# Fitting a nanobody to ribosomal protein uS15

How can a binder cover exposed hydrocarbon side chains while satisfying the acidic and basic groups between them? That is the problem posed by a helical face of bacterial small ribosomal subunit protein uS15. All structures and binding effects here are computed, not measured.

Target sequence: MLTKRKKQNEIQKGQRHDTDTGSPEVQVAVLTRRIEELSAHLDKNRKDKHSRRGLLGLVADRRKHLKYLETTNKRQYSTLIKKLGLKK

Starting nanobody: EVQLQASGGGLVQAGGSLRLSCAASGRTFDILHIAWFRQAPGKEREFVTAIRIISGRTSYTDSVKGRFTISRDNAKNTVYLEMNSLKPEDTAVYYCATADPADPIINKGSDGYAYWGQGTQVTVSS

Predicted starting complex, target first:
């Protein structure tokens, strides 16, 4: 019985891009959560230049993965946009 | 590359309601939040409200809390501002704006915003 394998799959959904081996959909989901968390931090800590630079990198990475998915699998791209509340 | 279009302004009596729209086009993935500002005659632009596109989290200036509601329809790339219980003091040109994606913090000052829509006039008569 391999319940640990299922738990590891859910944990990997939360991993950052550089350590993830998952699909573009997983990478976009992880980046989206990170962007939300970091943006909320920066709303209250506007002078944190390190976090600001980090946020820019996360936004750029997510855009790259979305662009890749848009060009290679339009159906999955549309599904993901809807799922993330970005629609269209 | 981001373009914003504000619309829905008009003339309304005090106590009335209006709904403004801010339609986004171009690189809409670069839009992380939309803010509304207003400028009354002889005054500087002032922050009214903002919404984070991904989370839906909102922020309001005190004078509009409970009367104005910001919302988003991501399928249409459009943000709405429902204005209820309008007062003559709400008379202004209303603008929607978004920050440079390199600095996507919600800023209460207009200096924090790189992309602006054309304004739409709201006039509230007494």
């Amino acid at each position: 019985m391999l319940t640990k394998r299922k738990k590891q799959n859910e944990i990997q959904k939360g991993q950052r891009h550089d350590t993830d081996t998952g699909s573009p959909e997983v990478q976009v989901a992880v980046l989206t959560r990170r962007i939300e968390e970091l943006s909320a931090h920066l709303d209250k800590n506007r002078k944190d230049k390190h976090s600001r630079r980090g946020l820019l990198g996360l936004v750029a990475d997510r855009r790259k993965h979305l662009k890749y998915l848009e060009t290679t699998n339009k159906r999955q791209y549309s599904t993901l946009i809807k799922k993330l509340g970005l629609k269209k | 590359e981001v373009q914003l279009q504000a619309s829905g302004g008009g003339l309304v009596q005090a106590g009335g309601s209006l709904r403004l729209s801010c339609a986004a086009s171009g690189r809409t993935f670069d839009i992380l939040h939309i803010a509304w500002f207003r400028q009354a005659p002889g005054k500087e632009r002032e922050f009214v409200t903002a919404i984070r596109i991904i989370s839906g989290r909102t922020s309001y200036t005190d004078s509009v809390k409970g009367r104005f509601t910001i919302s988003r329809d991501n399928a249409k790339n459009t943000v709405y501002l429902e204005m209820n219980s309008l007062k003559p003091e709400d008379t202004a040109v209303y603008y929607c704006a978004t920050a440079d994606p390199a600095d996507p913090i919600i800023n209460k000052g207009s200096d924090g915003y790189a992309y602006w829509g054309q304004g739409t006039q709201v006039t509230v008569s007494s």

Numbering is sequential along each chain, and mutations are always in the nanobody, whose binding loops are CDR1, CDR2 and CDR3. Each design is made from and compared with the running best, initially the starting nanobody.

## Design 1

Q: Ile105 in CDR3 rests against target Leu42, Asp43 and Arg46. What does p.Ile105Leu do?

A: The design ranks about the same, so Ile105 stays. Leucine still meets target Leu42 and Arg46, though not Asp43, suggesting that the isomers serve similarly in this setting.

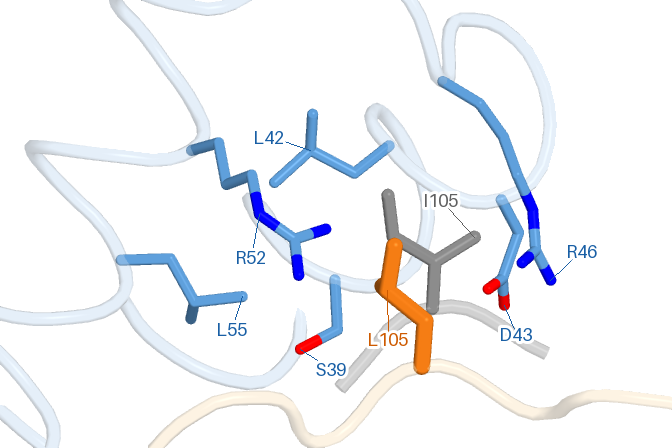
The p.Ile105Leu site, with the old side chain gray, the new one orange and target residues, including Leu42 and Arg46, blue. The close-ups each come from a single predicted structure, whose polar contacts are dashed; the discussion ignores those that don't recur across predictions.

## Design 2

Q: Ile54 in CDR2 touches target Thr32, and Asp103 in CDR3 forms a salt bridge with target Arg52. How does p.Ile54Ser/p.Asp103Gly fare?

A: It ranks worse and is dropped. No reliable pose emerges, so the loss of packing or of the charge pair is only a possible cause.

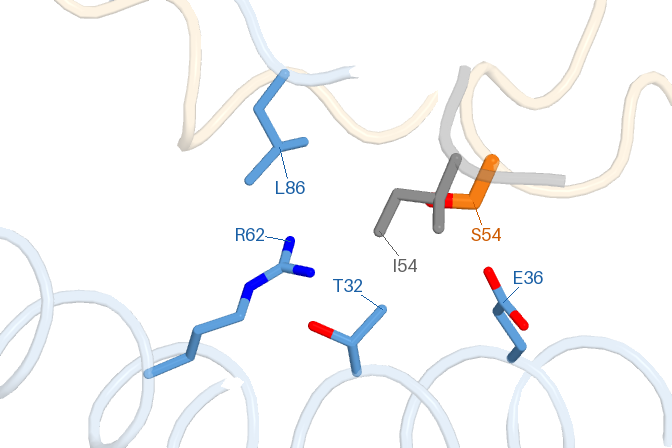
The p.Ile54Ser site beside target Thr32 and Glu36.

## Design 3

Q: In CDR1, Phe29 lies against target Leu66, Tyr77, Ile81 and Leu86, while Leu32 grazes target Val59 and Arg62. What follows from p.Phe29Glu/p.Leu32Tyr?

A: The pair is predicted to improve binding greatly and becomes the running best. Glu29 touches target Ile81 and hydrogen-bonds to target Tyr77 and, through its own backbone, to target Arg62. Tyr32 packs against target Ile35 and Arg62, also hydrogen-bonding to the latter. Combining packing with polar bonds probably helps, though neither mutation is tested alone.

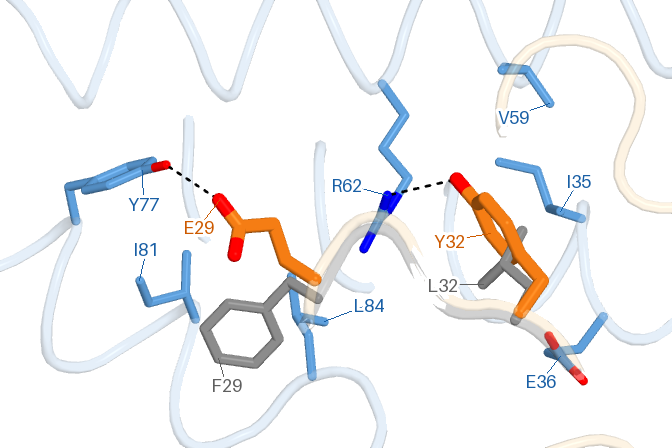
The p.Phe29Glu/p.Leu32Tyr sites near target Ile35, Arg62 and Tyr77, with the old binder laid onto the new pose.

## Design 4

Q: Ile54 now contacts target Glu36. What is the effect of p.Ile54Arg?

A: The ranking hardly moves, and Ile54 remains. Arginine touches target Thr32 and hydrogen-bonds to the backbone of target Leu84, apparently an even trade.

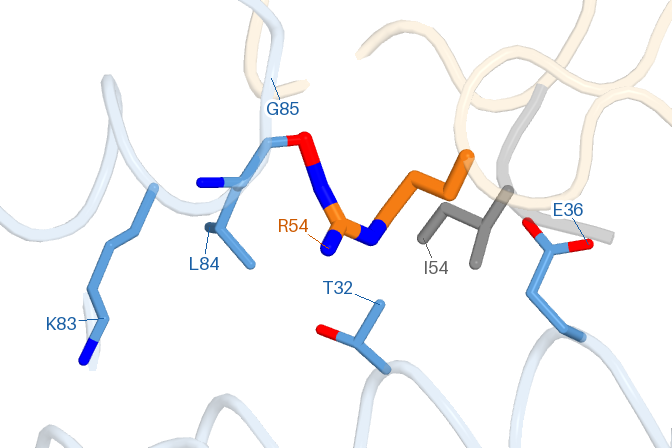
The p.Ile54Arg site with target Thr32, Glu36 and Leu84.

## Design 5

Q: Tyr32 engages target Ile35 and Arg62, while the nanobody's Arg52, in CDR2, bonds to target Glu36, Ser39 and Asp43. What about p.Tyr32Asp/p.Arg52Tyr?

A: This design ranks far worse and is discarded. Its placement is too uncertain to read contacts, but removing both an aromatic ring and a charge facing two acids is plausibly costly.

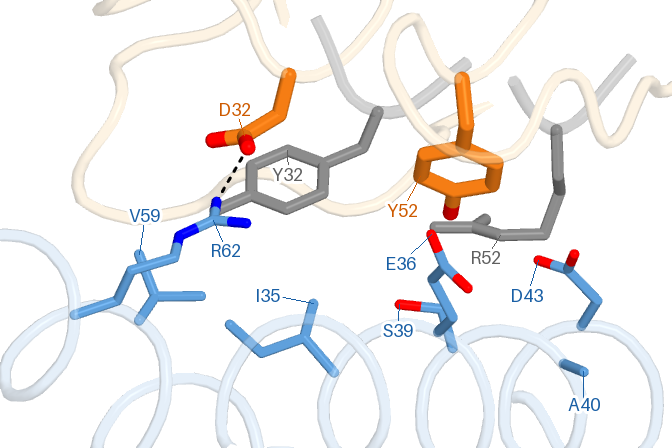
The p.Tyr32Asp/p.Arg52Tyr sites among target Ile35, Glu36, Asp43 and Arg62.

## Design 6

Q: Ile54 sits against target Glu36, and Ala102 in CDR3 brushes target Leu56 and Val59. How does p.Ile54Tyr/p.Ala102Glu compare?

A: It ranks far better, and both mutations are carried forward. Tyr54 spreads across target Thr32, Glu36, Arg62 and Leu84, hydrogen-bonding to that arginine. Glu102 forms a salt bridge with target Arg63. Either gain, or both, may outweigh the lost bridge between nanobody Arg52 and target Asp43.

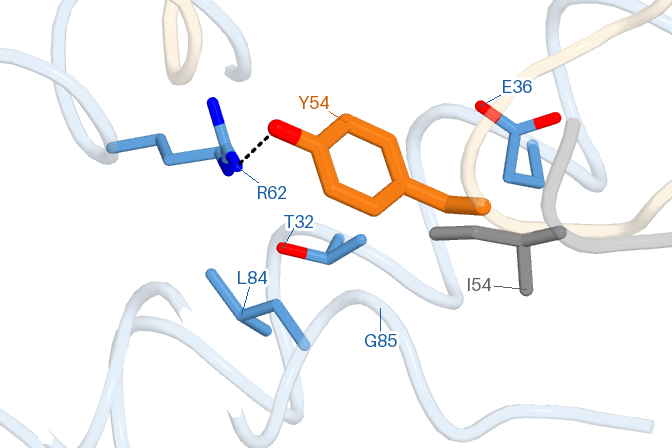
The p.Ile54Tyr site with target Thr32, Glu36, Arg62 and Leu84.

## Design 7

Q: Tyr32 and Tyr54 both pack against target Arg62 and hydrogen-bond to it. What happens with p.Tyr32Phe/p.Tyr54Ser?

A: The change is predicted to impair binding greatly, so both tyrosines stay. Phe32 keeps its packing against target Ile35 and Arg62, but Ser54 scarcely reaches the target. Both hydrogen bonds and one ring are gone, which probably explains the drop.

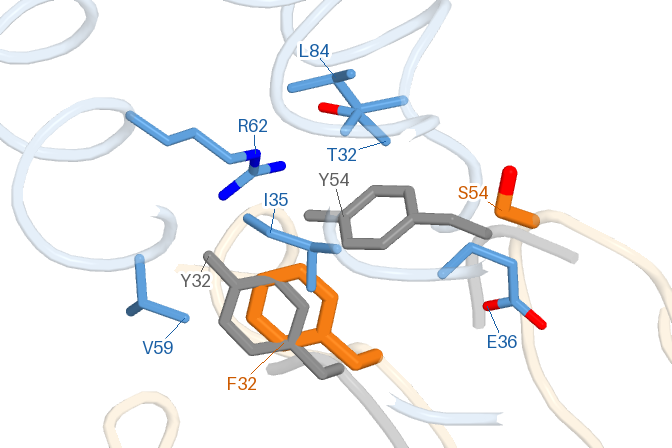
The p.Tyr32Phe/p.Tyr54Ser sites around target Thr32, Ile35 and Arg62.

## Design 8

Q: Starting from the same tyrosines on target Arg62, what does p.Tyr32Phe/p.Tyr54Asp do?

A: It ranks far worse and is set aside. The hydrogen bonds again vanish, and Asp54 puts a negative charge beside target Glu36, probably adding repulsion. The share due to Phe32 remains unknown.

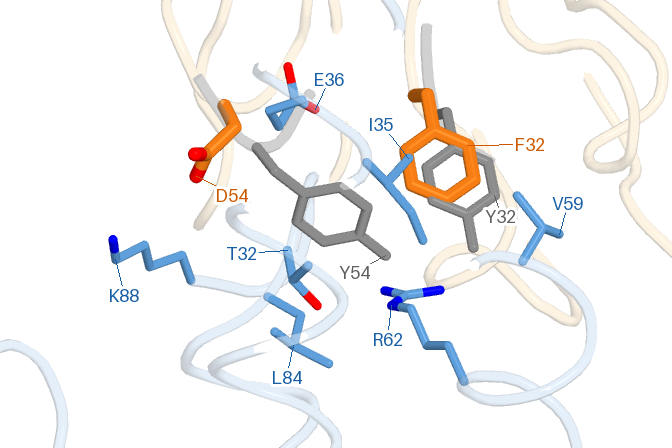
The p.Tyr32Phe/p.Tyr54Asp sites near target Glu36 and Arg62.

## Design 9

Q: Ile105 now touches target Leu42 and target Arg52. How does p.Ile105Leu fare here?

A: It ranks better and becomes the running best. Leu105 settles against target Ser39, Leu42 and Leu55. The same mutation was neutral in design 1, so the intervening changes may have positioned the loop to suit leucine's branching.

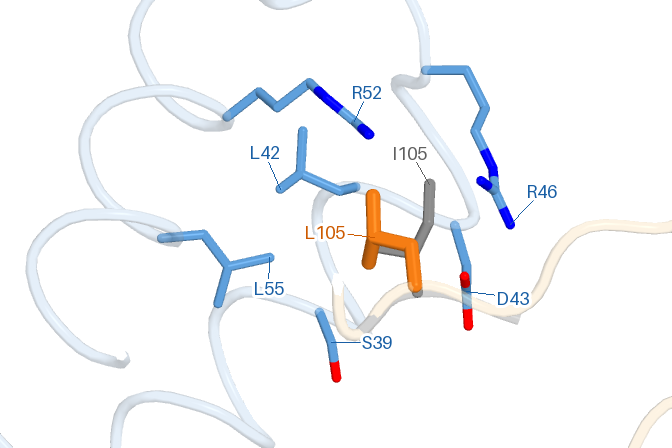
The p.Ile105Leu site with target Ser39, Leu42 and Leu55.

## Design 10

Q: Ser55 in CDR2 hydrogen-bonds to target Glu36, and the backbone of Ile106 in CDR3 to target Arg46. What comes of p.Ser55Ala/p.Ile106Gly?

A: Predicted to impair binding, the pair is not kept. Gly106 preserves the backbone bond, but Ala55 merely touches target Glu36, which also loses its bridge to nanobody Arg52. Poorer pairing of that acid, or a looser loop, could be responsible.

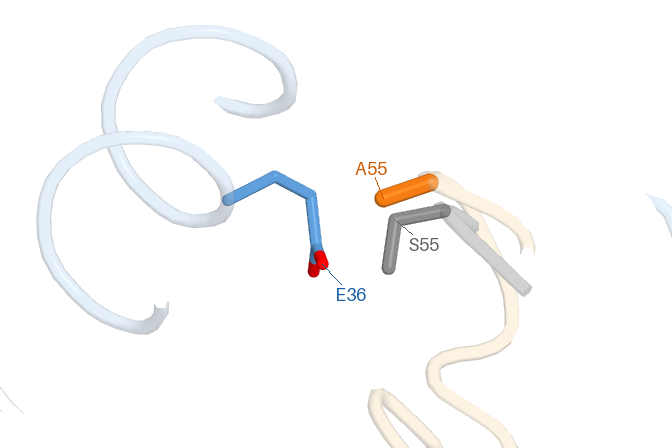
The p.Ser55Ala site beside target Glu36.

## Design 11

Q: Leu105 lies against target Ser39, Leu42 and Leu55. What does p.Leu105Gly change?

A: The design ranks far worse, so leucine stays. Glycine only skims target Ser39 and Asp43. As the sole mutation, it points to the value of covering the two target leucines.

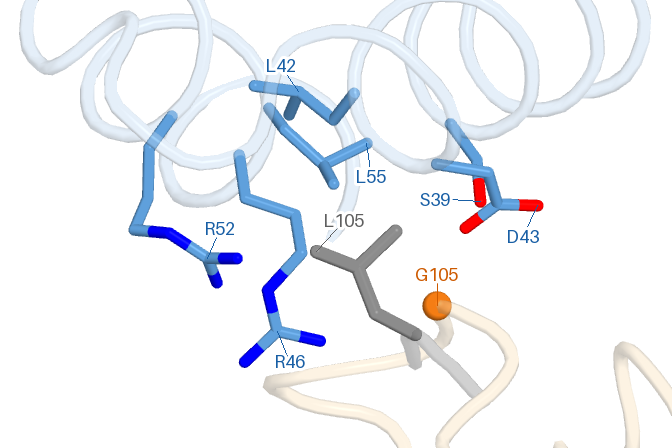
The p.Leu105Gly site facing target Ser39, Leu42 and Leu55.

## Design 12

Q: Nanobody Arg52 bonds to target Glu36 and Ser39, while Pro104 in CDR3 rests on target Leu55 and Val59. What about p.Arg52Glu/p.Pro104Glu?

A: It is predicted to impair binding severely and is dropped. No dependable pose is found. One new acid might repel target Glu36 and the other face a nonpolar patch, but this is conjecture.

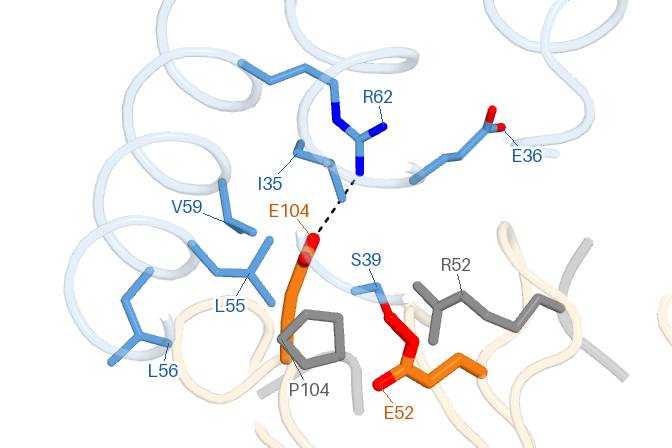
The p.Arg52Glu/p.Pro104Glu sites with target Glu36, Leu55 and Val59.

## Design 13

Q: Ser55 bonds to target Glu36, and Leu105 covers target Leu42 and Leu55. How does p.Ser55Gly/p.Leu105Tyr rank?

A: It ranks far worse, leaving the running best unchanged. Gly55 makes no consistent contact, and Tyr105 meets the target only glancingly. The ring may fit poorly where leucine sat, although the lost serine bond could also matter.

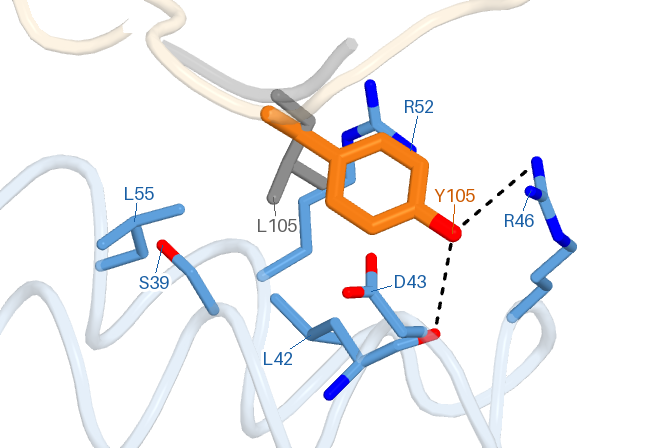
The p.Leu105Tyr site near target Leu42, Arg46 and Leu55.

## Design 14

Q: Tyr54 spans target Thr32, Glu36, Arg62 and Leu84, and Pro101 in CDR3 touches target Arg63. What follows from p.Tyr54Arg/p.Pro101Ala?

A: The result ranks far worse and is discarded. Ala101 retains its contact, whereas Arg54 keeps only target Thr32 and Leu84. This suggests that losing tyrosine matters, though losing proline's rigidity may contribute.

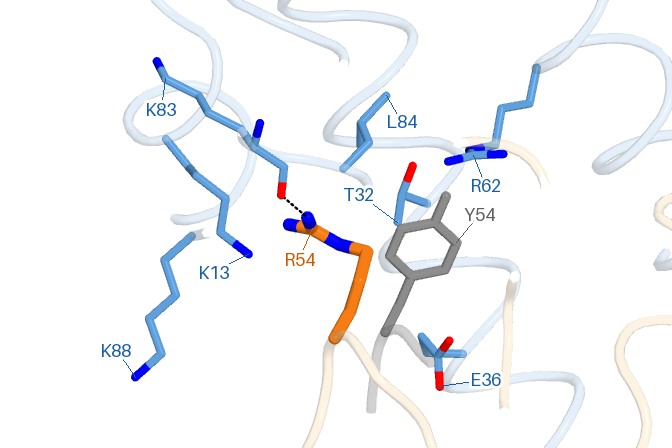
The p.Tyr54Arg site among target Thr32, Arg62 and Leu84.

## Design 15

Q: Asp30 in CDR1 forms a salt bridge with target Arg63. What does p.Asp30Leu do?

A: Predicted binding is essentially unchanged, and Asp30 stays. Leucine packs against target Arg63, which loses its bridge to nanobody Glu102 as well. The contacts do not readily explain why this costs so little.

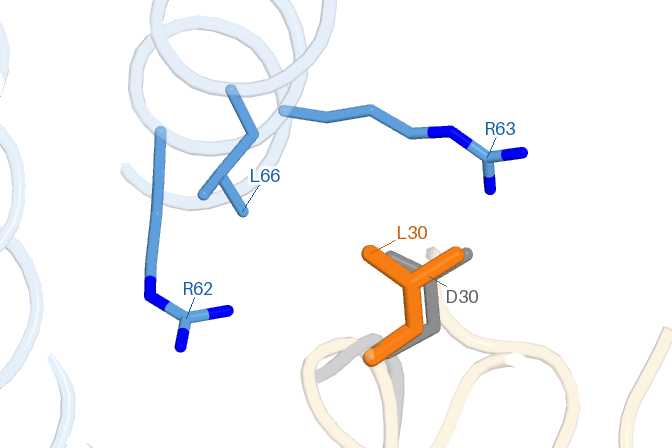
The p.Asp30Leu site beside target Arg62, Arg63 and Leu66.

## Design 16

Q: Nanobody Arg52 pairs with target Glu36 and hydrogen-bonds to target Ser39. What is the effect of p.Arg52Ile?

A: It ranks far worse, and arginine is retained. As with the other designs replacing this residue, the complex cannot be placed confidently. Here the mutation stands alone, suggesting that arginine's charge and reach are important.

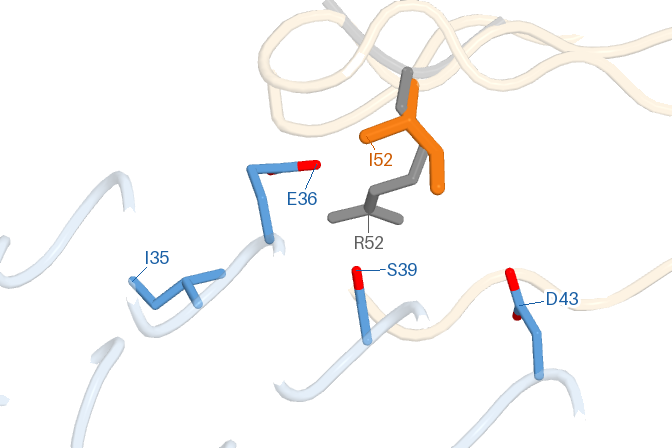
The p.Arg52Ile site near target Glu36 and Ser39, with the variant laid onto the earlier design's pose.

## What the target asks of a binder

The overall best is design 9, carrying p.Phe29Glu/p.Leu32Tyr/p.Ile54Tyr/p.Ala102Glu/p.Ile105Leu. It ranks far better than the start, and its interface is predicted with confidence.

Final sequence: EVQLQASGGGLVQAGGSLRLSCAASGRTEDIYHIAWFRQAPGKEREFVTAIRIYSGRTSYTDSVKGRFTISRDNAKNTVYLEMNSLKPEDTAVYYCATADPEDPLINKGSDGYAYWGQGTQVTVSS

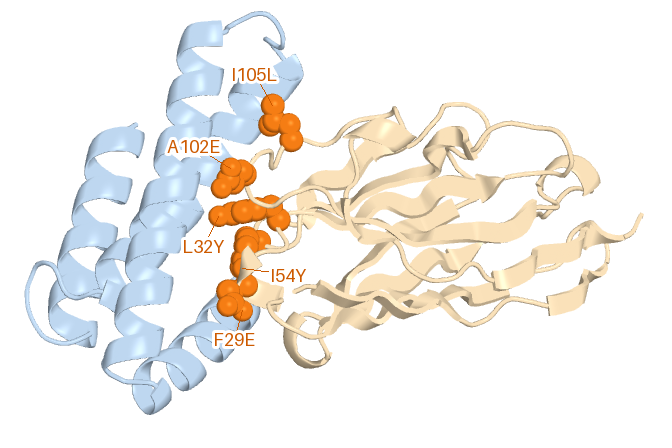
The whole final complex, with the target pale blue, the binder pale orange and side chains that differ from the start as orange spheres.

The predictions favor a long, positive side chain at nanobody position 52, facing target Glu36, and leucine at position 105, against target Leu42 and Leu55. Single mutations support both. Paired mutations support tyrosines at 32 and 54, which pack around target Arg62 and hydrogen-bond to it. The nanobody's Glu29, Ser55 and Glu102 add polar contacts whose separate worth is untested, while position 30 accepts aspartate or leucine.

The predictions argue against replacing nanobody Arg52 or removing the side chain at 105. With less certainty, they also disfavor tyrosine at 105 and small or acidic residues at 54.